# Substitutions in an antibody Fv against a Treponema helix-turn-helix domain protein

The target is a helix-turn-helix domain protein from Treponema: MTNEEIHRYVIEKIRLARISKGLSQLEVCTRGNFSQSFYTHVESGRNQPSLMTIIRIAEVLETNPREFFPESEIKSKSEIKKEIAALLEAL

The starting Fv, numbered sequentially along each chain: VH: QITLKESGPTLVKPTQTLTLTCTFSGFSVSNYDFEASWIRQPPGKALEWLASIYWHNDKVNNPSLKSRLTVTKDTSKNQVVLTMTNMDPVDTATYYCARVYVTYGFYGPLDIWGQGTLVTVSS VL: DIQMTQSPSSLSTSVGDRVTITCRASQDINDYLAWYQQKPGKAPKLLIYAADSLESGVASRFSGSGSGTDFTFTISSLQPEDVATYFCQQYNDLPFTFGQGTKLEIK

The two are predicted to dock like this:
Amino acid sequence: MTNEEIHRYVIEKIRLARISKGLSQLEVCTRGNFSQSFYTHVESGRNQPSLMTIIRIAEVLETNPREFFPESEIKSKSEIKKEIAALLEAL
Amino acid sequence: QITLKESGPTLVKPTQTLTLTCTFSGFSVSNYDFEASWIRQPPGKALEWLASIYWHNDKVNNPSLKSRLTVTKDTSKNQVVLTMTNMDPVDTATYYCARVYVTYGFYGPLDIWGQGTLVTVSS
Amino acid sequence: DIQMTQSPSSLSTSVGDRVTITCRASQDINDYLAWYQQKPGKAPKLLIYAADSLESGVASRFSGSGSGTDFTFTISSLQPEDVATYFCQQYNDLPFTFGQGTKLEIK
Repeated sequence: MTNEEIHRYVIEKIRLARISKGLSQLEVCTRGNFSQSFYTHVESGRNQPSLMTIIRIAEVLETNPREFFPESEIKSKSEIKKEIAALLEAL
Repeated sequence: QITLKESGPTLVKPTQTLTLTCTFSGFSVSNYDFEASWIRQPPGKALEWLASIYWHNDKVNNPSLKSRLTVTKDTSKNQVVLTMTNMDPVDTATYYCARVYVTYGFYGPLDIWGQGTLVTVSS
Repeated sequence: DIQMTQSPSSLSTSVGDRVTITCRASQDINDYLAWYQQKPGKAPKLLIYAADSLESGVASRFSGSGSGTDFTFTISSLQPEDVATYFCQQYNDLPFTFGQGTKLEIK
């Protein structure tokens, strides 16, 4: 996944988590001390939230911030090369 | 050329379950920026959003209809399916599927719409 | 839910006239507003998004303005092919909600 695709995933999960808790954007802003325009733009993807912003949103939503992130394997180039070498050895 | 086409029955009796299919052409429902919505328009009335579905199969229903609606995605057929239970004459409407365009703002606007299908609910 | 109130409900005017339609949101929606054109028996067509951004392939006589709660849609010079119903939609939050529409006719 690209960074842009991960950003979209995170924002989408945040909005869906909020809706599942029955909370309005205004209620999240009040509890988390966000400006309304800032928070609305975080949910739309116009603002890129900092890690601390994501943690504060997760606290307001009583949700583990891990749940906002995709379960993707991010492998280094060396790890990928090692894996390819192992597969070739197994032939 | 991206197109959406709704298909399903045009006449349904009260209490029956409606199933509508939206077929995507020229755009994959598996794309990471995939979001689709079901919208209905009763004759002469405003459009009403019903439900949305995302590429990772998360779904959200209009709270006013929540228990009646099920939205699913079939990636092998490139389709989205709406199921609506306990149909009533007040549910008579043209039903549309629409794609969310993801250039700026992920949750609208709805940039590509199907032609719509009129569903009449009567005895 | 965010209510969208649109006015006028209908409008009859002449080719070449300037047309103005307004949309009011029950709460601040920033600029998360779209305008659609719908001709009889057809699906809606997106004209304007983000309150003032023209969708690709849409004629430049169409425009939008506003932010917050008050929004305006304008046709600078009405053409015969512009006979349709026009409506706004907010996409600030779910549920997405739509104006009741403005039916535009030519005298």

All structures and binding outcomes here are computed predictions, not measurements.

## Heavy-chain Tyr54 to Phe and Tyr107 to Asn

In the starting template, heavy-chain Tyr54 rests on target Glu12 and Leu16, and Tyr107 on target Arg15. Does predicted binding get worse or better with these substitutions?

Most likely neither, so the template stays. Phe54 keeps both contacts, while Asn107 only grazes target Arg15. Neither hydroxyl seems essential.

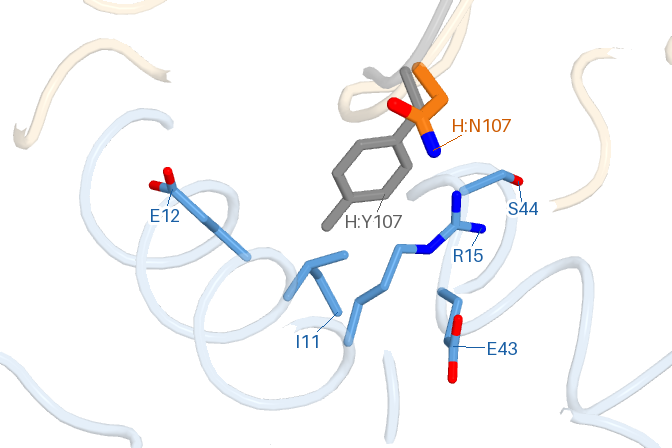
Heavy-chain Tyr107 to Asn, with the old side chain gray, the new one orange, and target residues including Glu12 and Arg15 blue. Each close-up shows one of several predicted models, with close polar atoms joined by dashes; only those that persist from model to model count as bonds in the text.

## Heavy-chain His56 to Arg and Phe106 to Asp

Heavy-chain His56 touches target Tyr9 and hydrogen-bonds to Glu12; Phe106 lies against target Ile11, Ser44 and Gly45. Do these substitutions make a better binder?

No, a far worse one is predicted, and the template stays. No reliable pose emerges to explain why, though a carboxylate may be poorly suited to the surface around target Ile11.

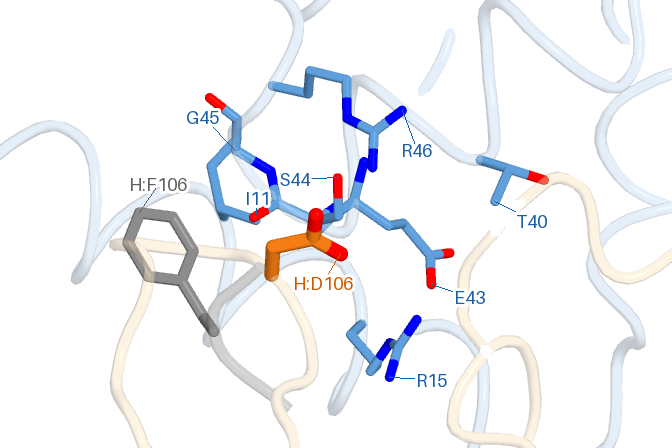
Heavy-chain Phe106 to Asp, overlaid on the template's pose, with target Ile11, Ser44 and Gly45.

## Heavy-chain Tyr104 to Asn and light-chain Asn30 to Ile

Heavy-chain Tyr104 has no lasting contact, and light-chain Asn30 touches target His41. Does this pair favour binding or disfavour it?

It favours predicted binding and becomes the template. Ile30 covers target Ser37, Thr40 and His41, Asn104 brushes target Gly45, and heavy-chain Tyr107 gains a hydrogen bond to target Glu12. Isoleucine's broader packing against the helix plausibly helps, but neither substitution is tested alone.

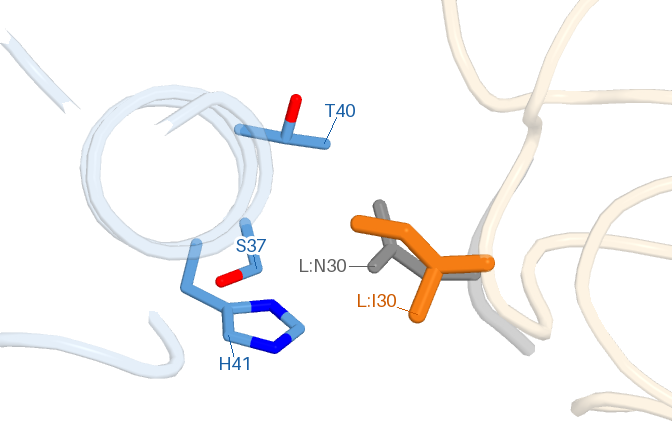
Light-chain Asn30 to Ile, with target Ser37, Thr40 and His41.

## Heavy-chain Asp58 to Ser and light-chain Tyr32 to Gly

Heavy-chain Asp58 forms a salt bridge with target Lys13 and touches Leu16. Light-chain Tyr32 nestles among target Thr40, His41, Ser44 and Arg46, hydrogen-bonding to all but Thr40. Does the variant gain or lose affinity?

It loses predicted affinity and is set aside. Ser58 hydrogen-bonds to target Lys13, while Gly32 holds no contact. Losing the ring, the charge pair or both probably accounts for the drop.

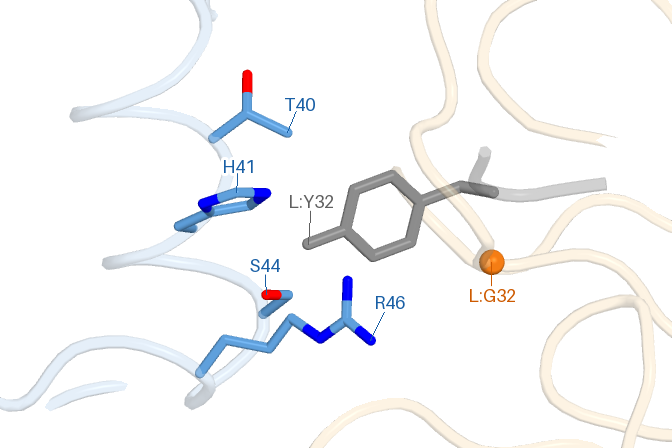
Light-chain Tyr32 to Gly, with target Thr40, His41, Ser44 and Arg46.

## Heavy-chain His56 to Ile and light-chain Asp93 to Gln

Heavy-chain His56 meets target Tyr9 and Glu12. Light-chain Asp93 pairs with target Arg18, touches Gln25 and sits near the like-charged Glu43. Do the substitutions reduce affinity?

Yes, predicted affinity falls sharply, and the template stays. The pose is too uncertain to read contacts from. Removing the salt bridge may matter, but so may replacing His56.

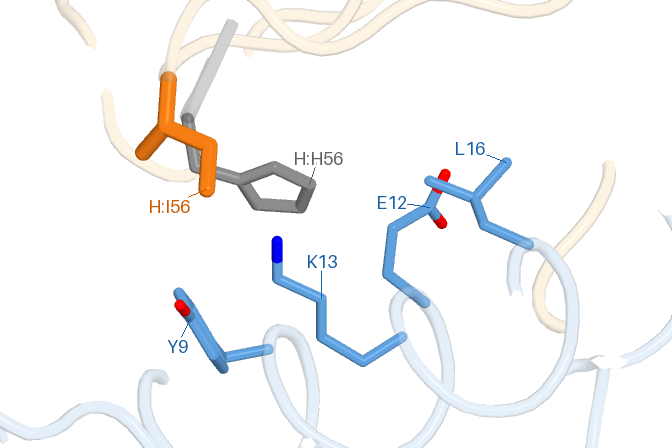
Heavy-chain His56 to Ile, overlaid on the template's pose, with target Tyr9 and Glu12.

## Heavy-chain Asp58 to Glu and light-chain Asn92 to His

Heavy-chain Asp58 engages target Lys13 and Leu16, and light-chain Asn92 makes a backbone hydrogen bond to target Gln25. Does this pair impair binding?

No; predicted binding is left intact, and the template is unchanged. Glu58 preserves the salt bridge, suggesting that either acid fits. His92 adds hydrogen bonds to target Thr40 and Arg15, perhaps offset by heavy-chain Tyr107 releasing target Glu12.

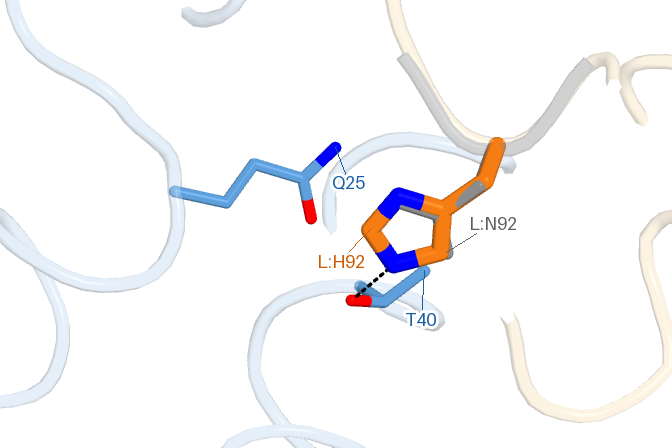
Light-chain Asn92 to His, with target Gln25 and Thr40.

## Heavy-chain Trp55 to Phe and light-chain Ile30 to Ser

Heavy-chain Trp55 leans on target Met1 and Tyr9, and light-chain Ile30 on target Ser37, Thr40 and His41. Does predicted binding get worse or better?

Worse, most likely, so neither is kept. Phe55 touches target Tyr9 and Glu12 but misses Met1, and Ser30 only skims target His41 and Arg46. Both smaller side chains probably bury less surface.

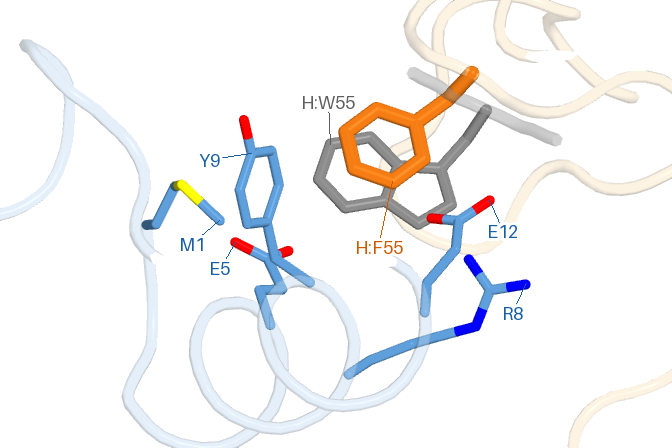
Heavy-chain Trp55 to Phe, with target Met1, Tyr9 and Glu12.

## Heavy-chain Phe106 to Arg and Tyr107 to Phe

Heavy-chain Phe106 touches target Gly45. Tyr107 contacts target Glu12, Arg15 and Ser44, hydrogen-bonding to Glu12. Do these substitutions make a better binder?

No, it is predicted to be about the same, and the template stays. Arg106 lies along target Gly45 and Arg46. Phe107 meets target Arg8, Ile11 and Ser44, with a backbone-to-backbone hydrogen bond to Ser44. The new contacts may balance those lost.

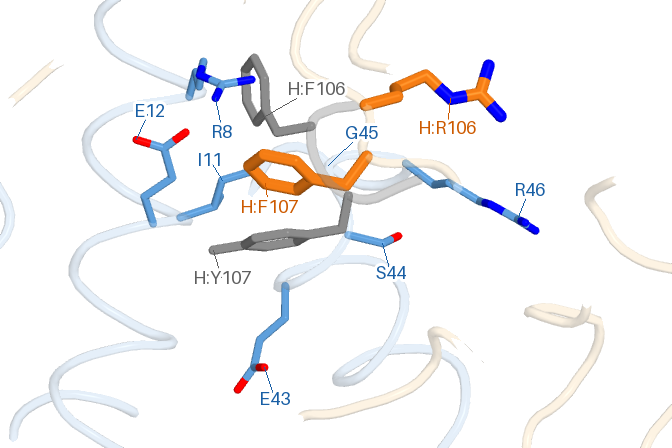
Heavy-chain Phe106 to Arg and Tyr107 to Phe, with target Arg8, Ile11, Ser44 and Arg46.

## Heavy-chain Tyr107 to Trp and light-chain Tyr32 to Glu

Heavy-chain Tyr107 contacts target Glu12, Arg15 and Ser44; light-chain Tyr32 sits among target Thr40, His41, Ser44 and Arg46. Does this pair favour binding or disfavour it?

It disfavours predicted binding and is dropped. Trp107 spreads over target Arg8, Ile11, Glu12 and Arg15, but Glu32 scarcely reaches the target. Losing the light-chain tyrosine's packing and hydrogen bonds seems the likelier cause.

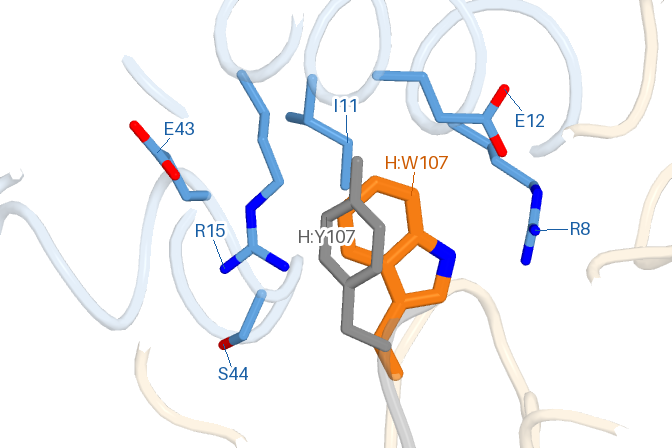
Heavy-chain Tyr107 to Trp, with target Arg8, Ile11, Glu12 and Arg15.

## Heavy-chain Val60 to Tyr and Gly105 to His

Heavy-chain Val60 rests on target Leu16 and Ile19, while Gly105 grazes target Ser44 and Gly45. Does the variant gain or lose affinity?

It loses predicted affinity, so the template stays. Tyr60 hydrogen-bonds to the target backbone at Glu12 and Leu16, and His105 meets target Arg46. However, heavy-chain Tyr54 and Tyr107 lose target Leu16 and Glu12, respectively. The added bulk may displace useful neighbours.

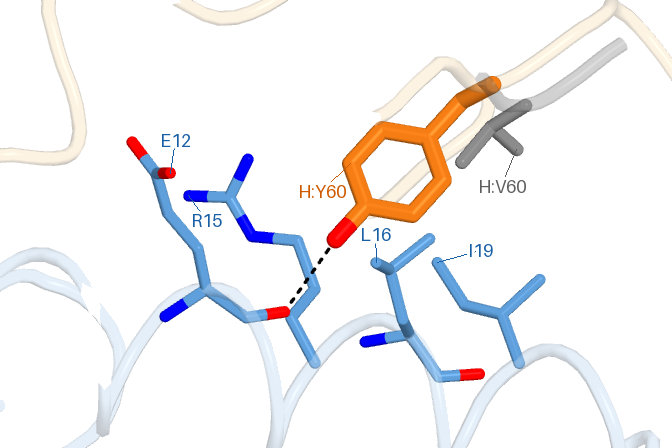
Heavy-chain Val60 to Tyr, with target Glu12, Arg15, Leu16 and Ile19.

## Heavy-chain Trp55 to Arg and Phe106 to Ile

Heavy-chain Trp55 covers target Met1 and Tyr9, and Phe106 touches target Gly45. Do the substitutions reduce affinity?

Yes, they reduce predicted affinity and are discarded. The Fv adopts a different pose, with Arg55 lacking a stable partner and Ile106 against target Glu12. One or both rings may help orient the binder.

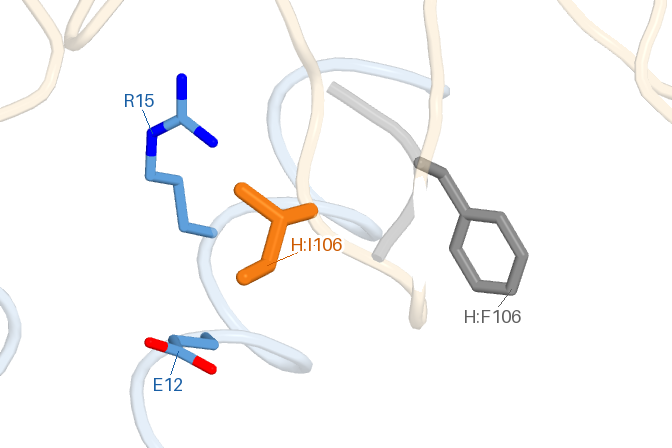
Heavy-chain Phe106 to Ile, with the template overlaid on the new pose beside target Glu12 and Arg15.

## Heavy-chain Gly105 to Ser and light-chain Tyr32 to Ala

Heavy-chain Gly105 skims target Ser44 and Gly45; light-chain Tyr32 grips target Thr40, His41, Ser44 and Arg46. Does this pair impair binding?

Yes, predicted binding is impaired, and the template stays. Ser105 remains peripheral, Ala32 has no lasting contact, and light-chain Ile30 loses target Ser37. Alanine is probably too short to fill the tyrosine's place.

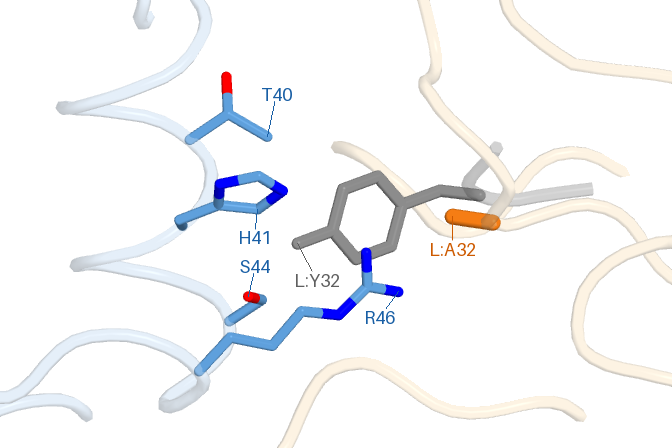
Light-chain Tyr32 to Ala, with target Thr40, His41, Ser44 and Arg46.

## Light-chain Tyr32 to Thr and Asp93 to Trp

Light-chain Tyr32 hydrogen-bonds to target His41, Ser44 and Arg46, while Asp93 pairs with target Arg18 and touches Gln25. Does predicted binding get worse or better?

Much worse, most likely, so neither is kept. This trial yields no dependable pose, but removing an aromatic anchor and a salt bridge together may leave the light chain too little to hold.

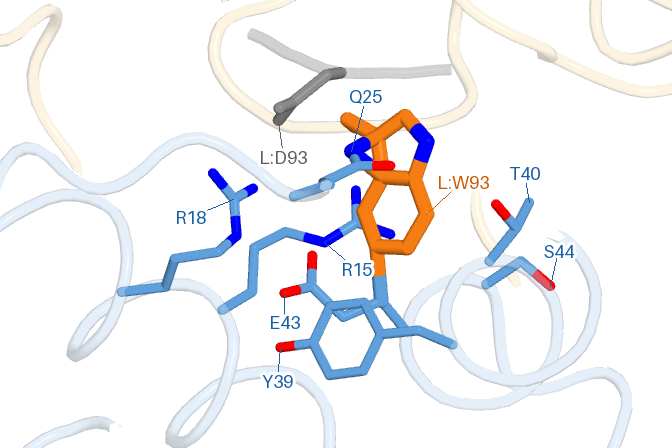
Light-chain Asp93 to Trp, with target Arg18, Gln25 and Glu43.

## Heavy-chain Asp33 to Arg and Val102 to Met

Heavy-chain Asp33 just brushes target Arg8, and Val102 has no consistent contact in this template. Do these substitutions make a better binder?

Yes, they are predicted to, and the variant becomes the template. Arg33 forms a salt bridge with target Glu4, and Met102 lies against target Arg8. Heavy-chain Phe34 also gains a backbone hydrogen bond to that arginine. Both longer side chains seem to reach underused surface, though their shares cannot be separated.

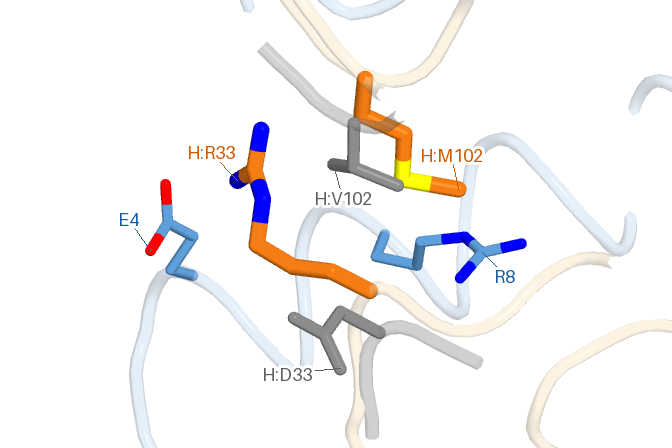
Heavy-chain Asp33 to Arg and Val102 to Met, with target Glu4 and Arg8.

## Heavy-chain Phe34 to Leu and Asp58 to Asn

Heavy-chain Phe34 bonds through its backbone to target Arg8. Asp58 pairs with target Lys13, touches Leu16 and lies near the like-charged Glu12. Does this pair favour binding or disfavour it?

It strongly disfavours predicted binding and is dropped. The pose changes, leaving Leu34 without a partner and Asn58 against target Ser20. The lost charge may matter, or the phenyl ring may support its loop's shape.

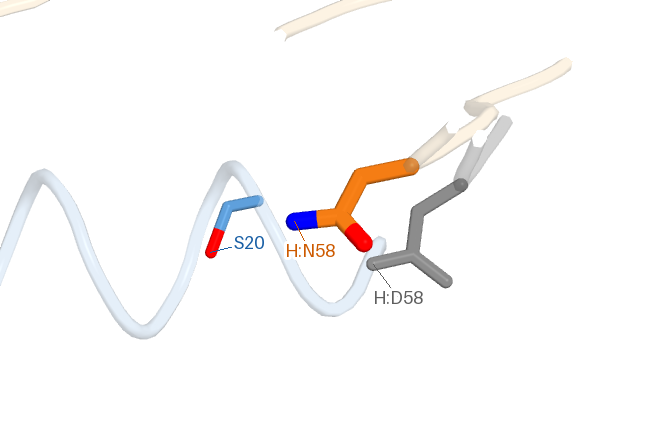
Heavy-chain Asp58 to Asn, with the template overlaid on the new pose beside target Ser20.

## Heavy-chain Tyr54 to Asn and Tyr107 to Ala

Heavy-chain Tyr54 rests on target Glu12 and Leu16. Tyr107 now touches target Arg15 and Ser44 and hydrogen-bonds to Glu43. Does the variant gain or lose affinity?

It loses a great deal of predicted affinity, and the template stays. Asn54 disengages, Ala107 meets target Ile19, and heavy-chain Trp55 loses target Met1, Glu5 and Tyr9. Since the first trial tolerates Phe54 with Asn107, the ring at 54 is probably the greater loss.

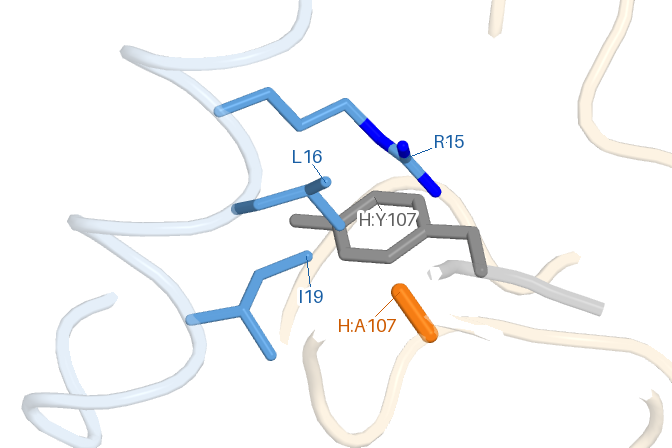
Heavy-chain Tyr107 to Ala, with the template overlaid on the new pose beside target Arg15, Leu16 and Ile19.

## Heavy-chain Tyr32 to Phe and Tyr107 to His, and light-chain Asn92 to His

Heavy-chain Tyr32 touches target Glu4 and Glu5, hydrogen-bonding to Glu4 and, through its backbone, Arg8. Heavy-chain Tyr107 contacts target Arg15, Glu43 and Ser44, and the light-chain Asn92 backbone bonds to target Gln25. Do the substitutions reduce affinity?

No, they raise predicted affinity and enter the template. Phe32 gives up only the hydrogen bond to target Glu4, His107 retains just target Ser44, and His92 adds packing and a hydrogen bond at target Thr40. That addition may help, but His92 brings no gain alongside heavy-chain Glu58, so the contacts do not fully explain this result.

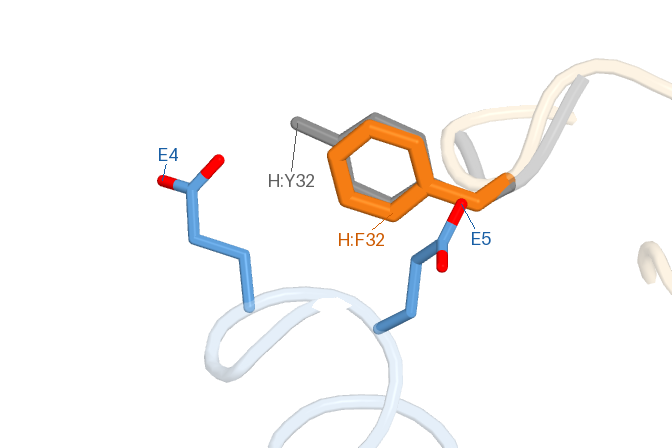
Heavy-chain Tyr32 to Phe, with target Glu4 and Glu5.

## Heavy-chain Asn104 to Trp and light-chain His92 to Tyr

Heavy-chain Asn104 lies against target Arg46, and light-chain His92 engages target Gln25 and Thr40. Does this pair impair binding?

Yes, predicted binding is impaired, and the template stays. Trp104 still meets target Arg46. Tyr92 keeps the histidine's partners and adds target Gln36, while light-chain Ile30 trades target His41 for Gln36. The contacts do not clearly explain the decline, though larger rings may disturb the fit.

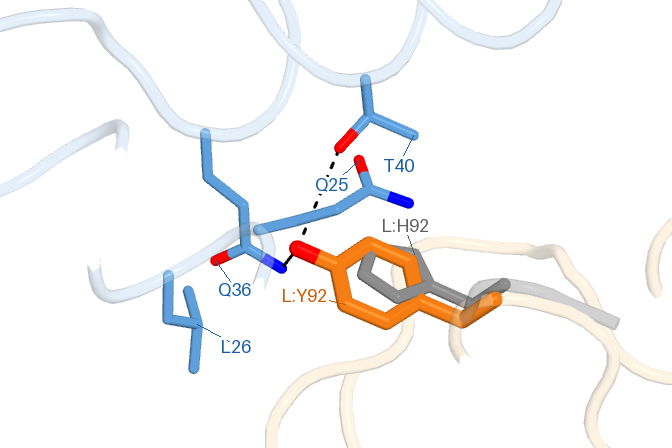
Light-chain His92 to Tyr, with target Gln25, Gln36 and Thr40.

## The final design and what the target wants

The best design carries heavy-chain Phe32, Arg33, Met102, Asn104 and His107 with light-chain Ile30 and His92, and is predicted to bind far better than the start: VH: QITLKESGPTLVKPTQTLTLTCTFSGFSVSNFRFEASWIRQPPGKALEWLASIYWHNDKVNNPSLKSRLTVTKDTSKNQVVLTMTNMDPVDTATYYCARVYMTNGFHGPLDIWGQGTLVTVSS VL: DIQMTQSPSSLSTSVGDRVTITCRASQDIIDYLAWYQQKPGKAPKLLIYAADSLESGVASRFSGSGSGTDFTFTISSLQPEDVATYFCQQYHDLPFTFGQGTKLEIK

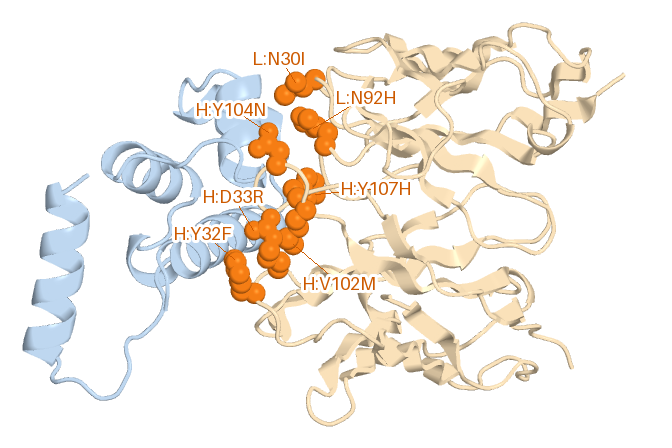
The final complex, with the target pale blue, the binder pale orange and side chains that differ from the start as orange spheres.

Along the target helix from Glu4 to Ile19, the predictions favour heavy-chain aromatics: Tyr or Phe at 54 against target Glu12 and Leu16, and Trp55 and His56 against target Tyr9. They also favour an acid at heavy-chain 58 for target Lys13, and compact Val60 beside target Ile19. Target Arg8 is a hub, held by the heavy-chain Phe32 and Phe34 backbones, the Glu35 charge, and packing from Met102 and Phe106. Heavy-chain 107 is more tolerant, and the salt bridge from heavy-chain Arg33 does not persist in the final model.

On the light chain, the predictions favour Tyr32 among target Thr40, His41, Ser44 and Arg46, flanked by hydrophobic Ile30 and hydrogen-bonding His92. Light-chain Asp31 and Asp93 supply the acids for target Arg46 and Arg18.

Because substitutions always come in groups, these preferences are inferences. The predictions argue against stripping the anchoring rings, neutralising heavy-chain 58 or light-chain 93, and adding bulk merely to gain contacts.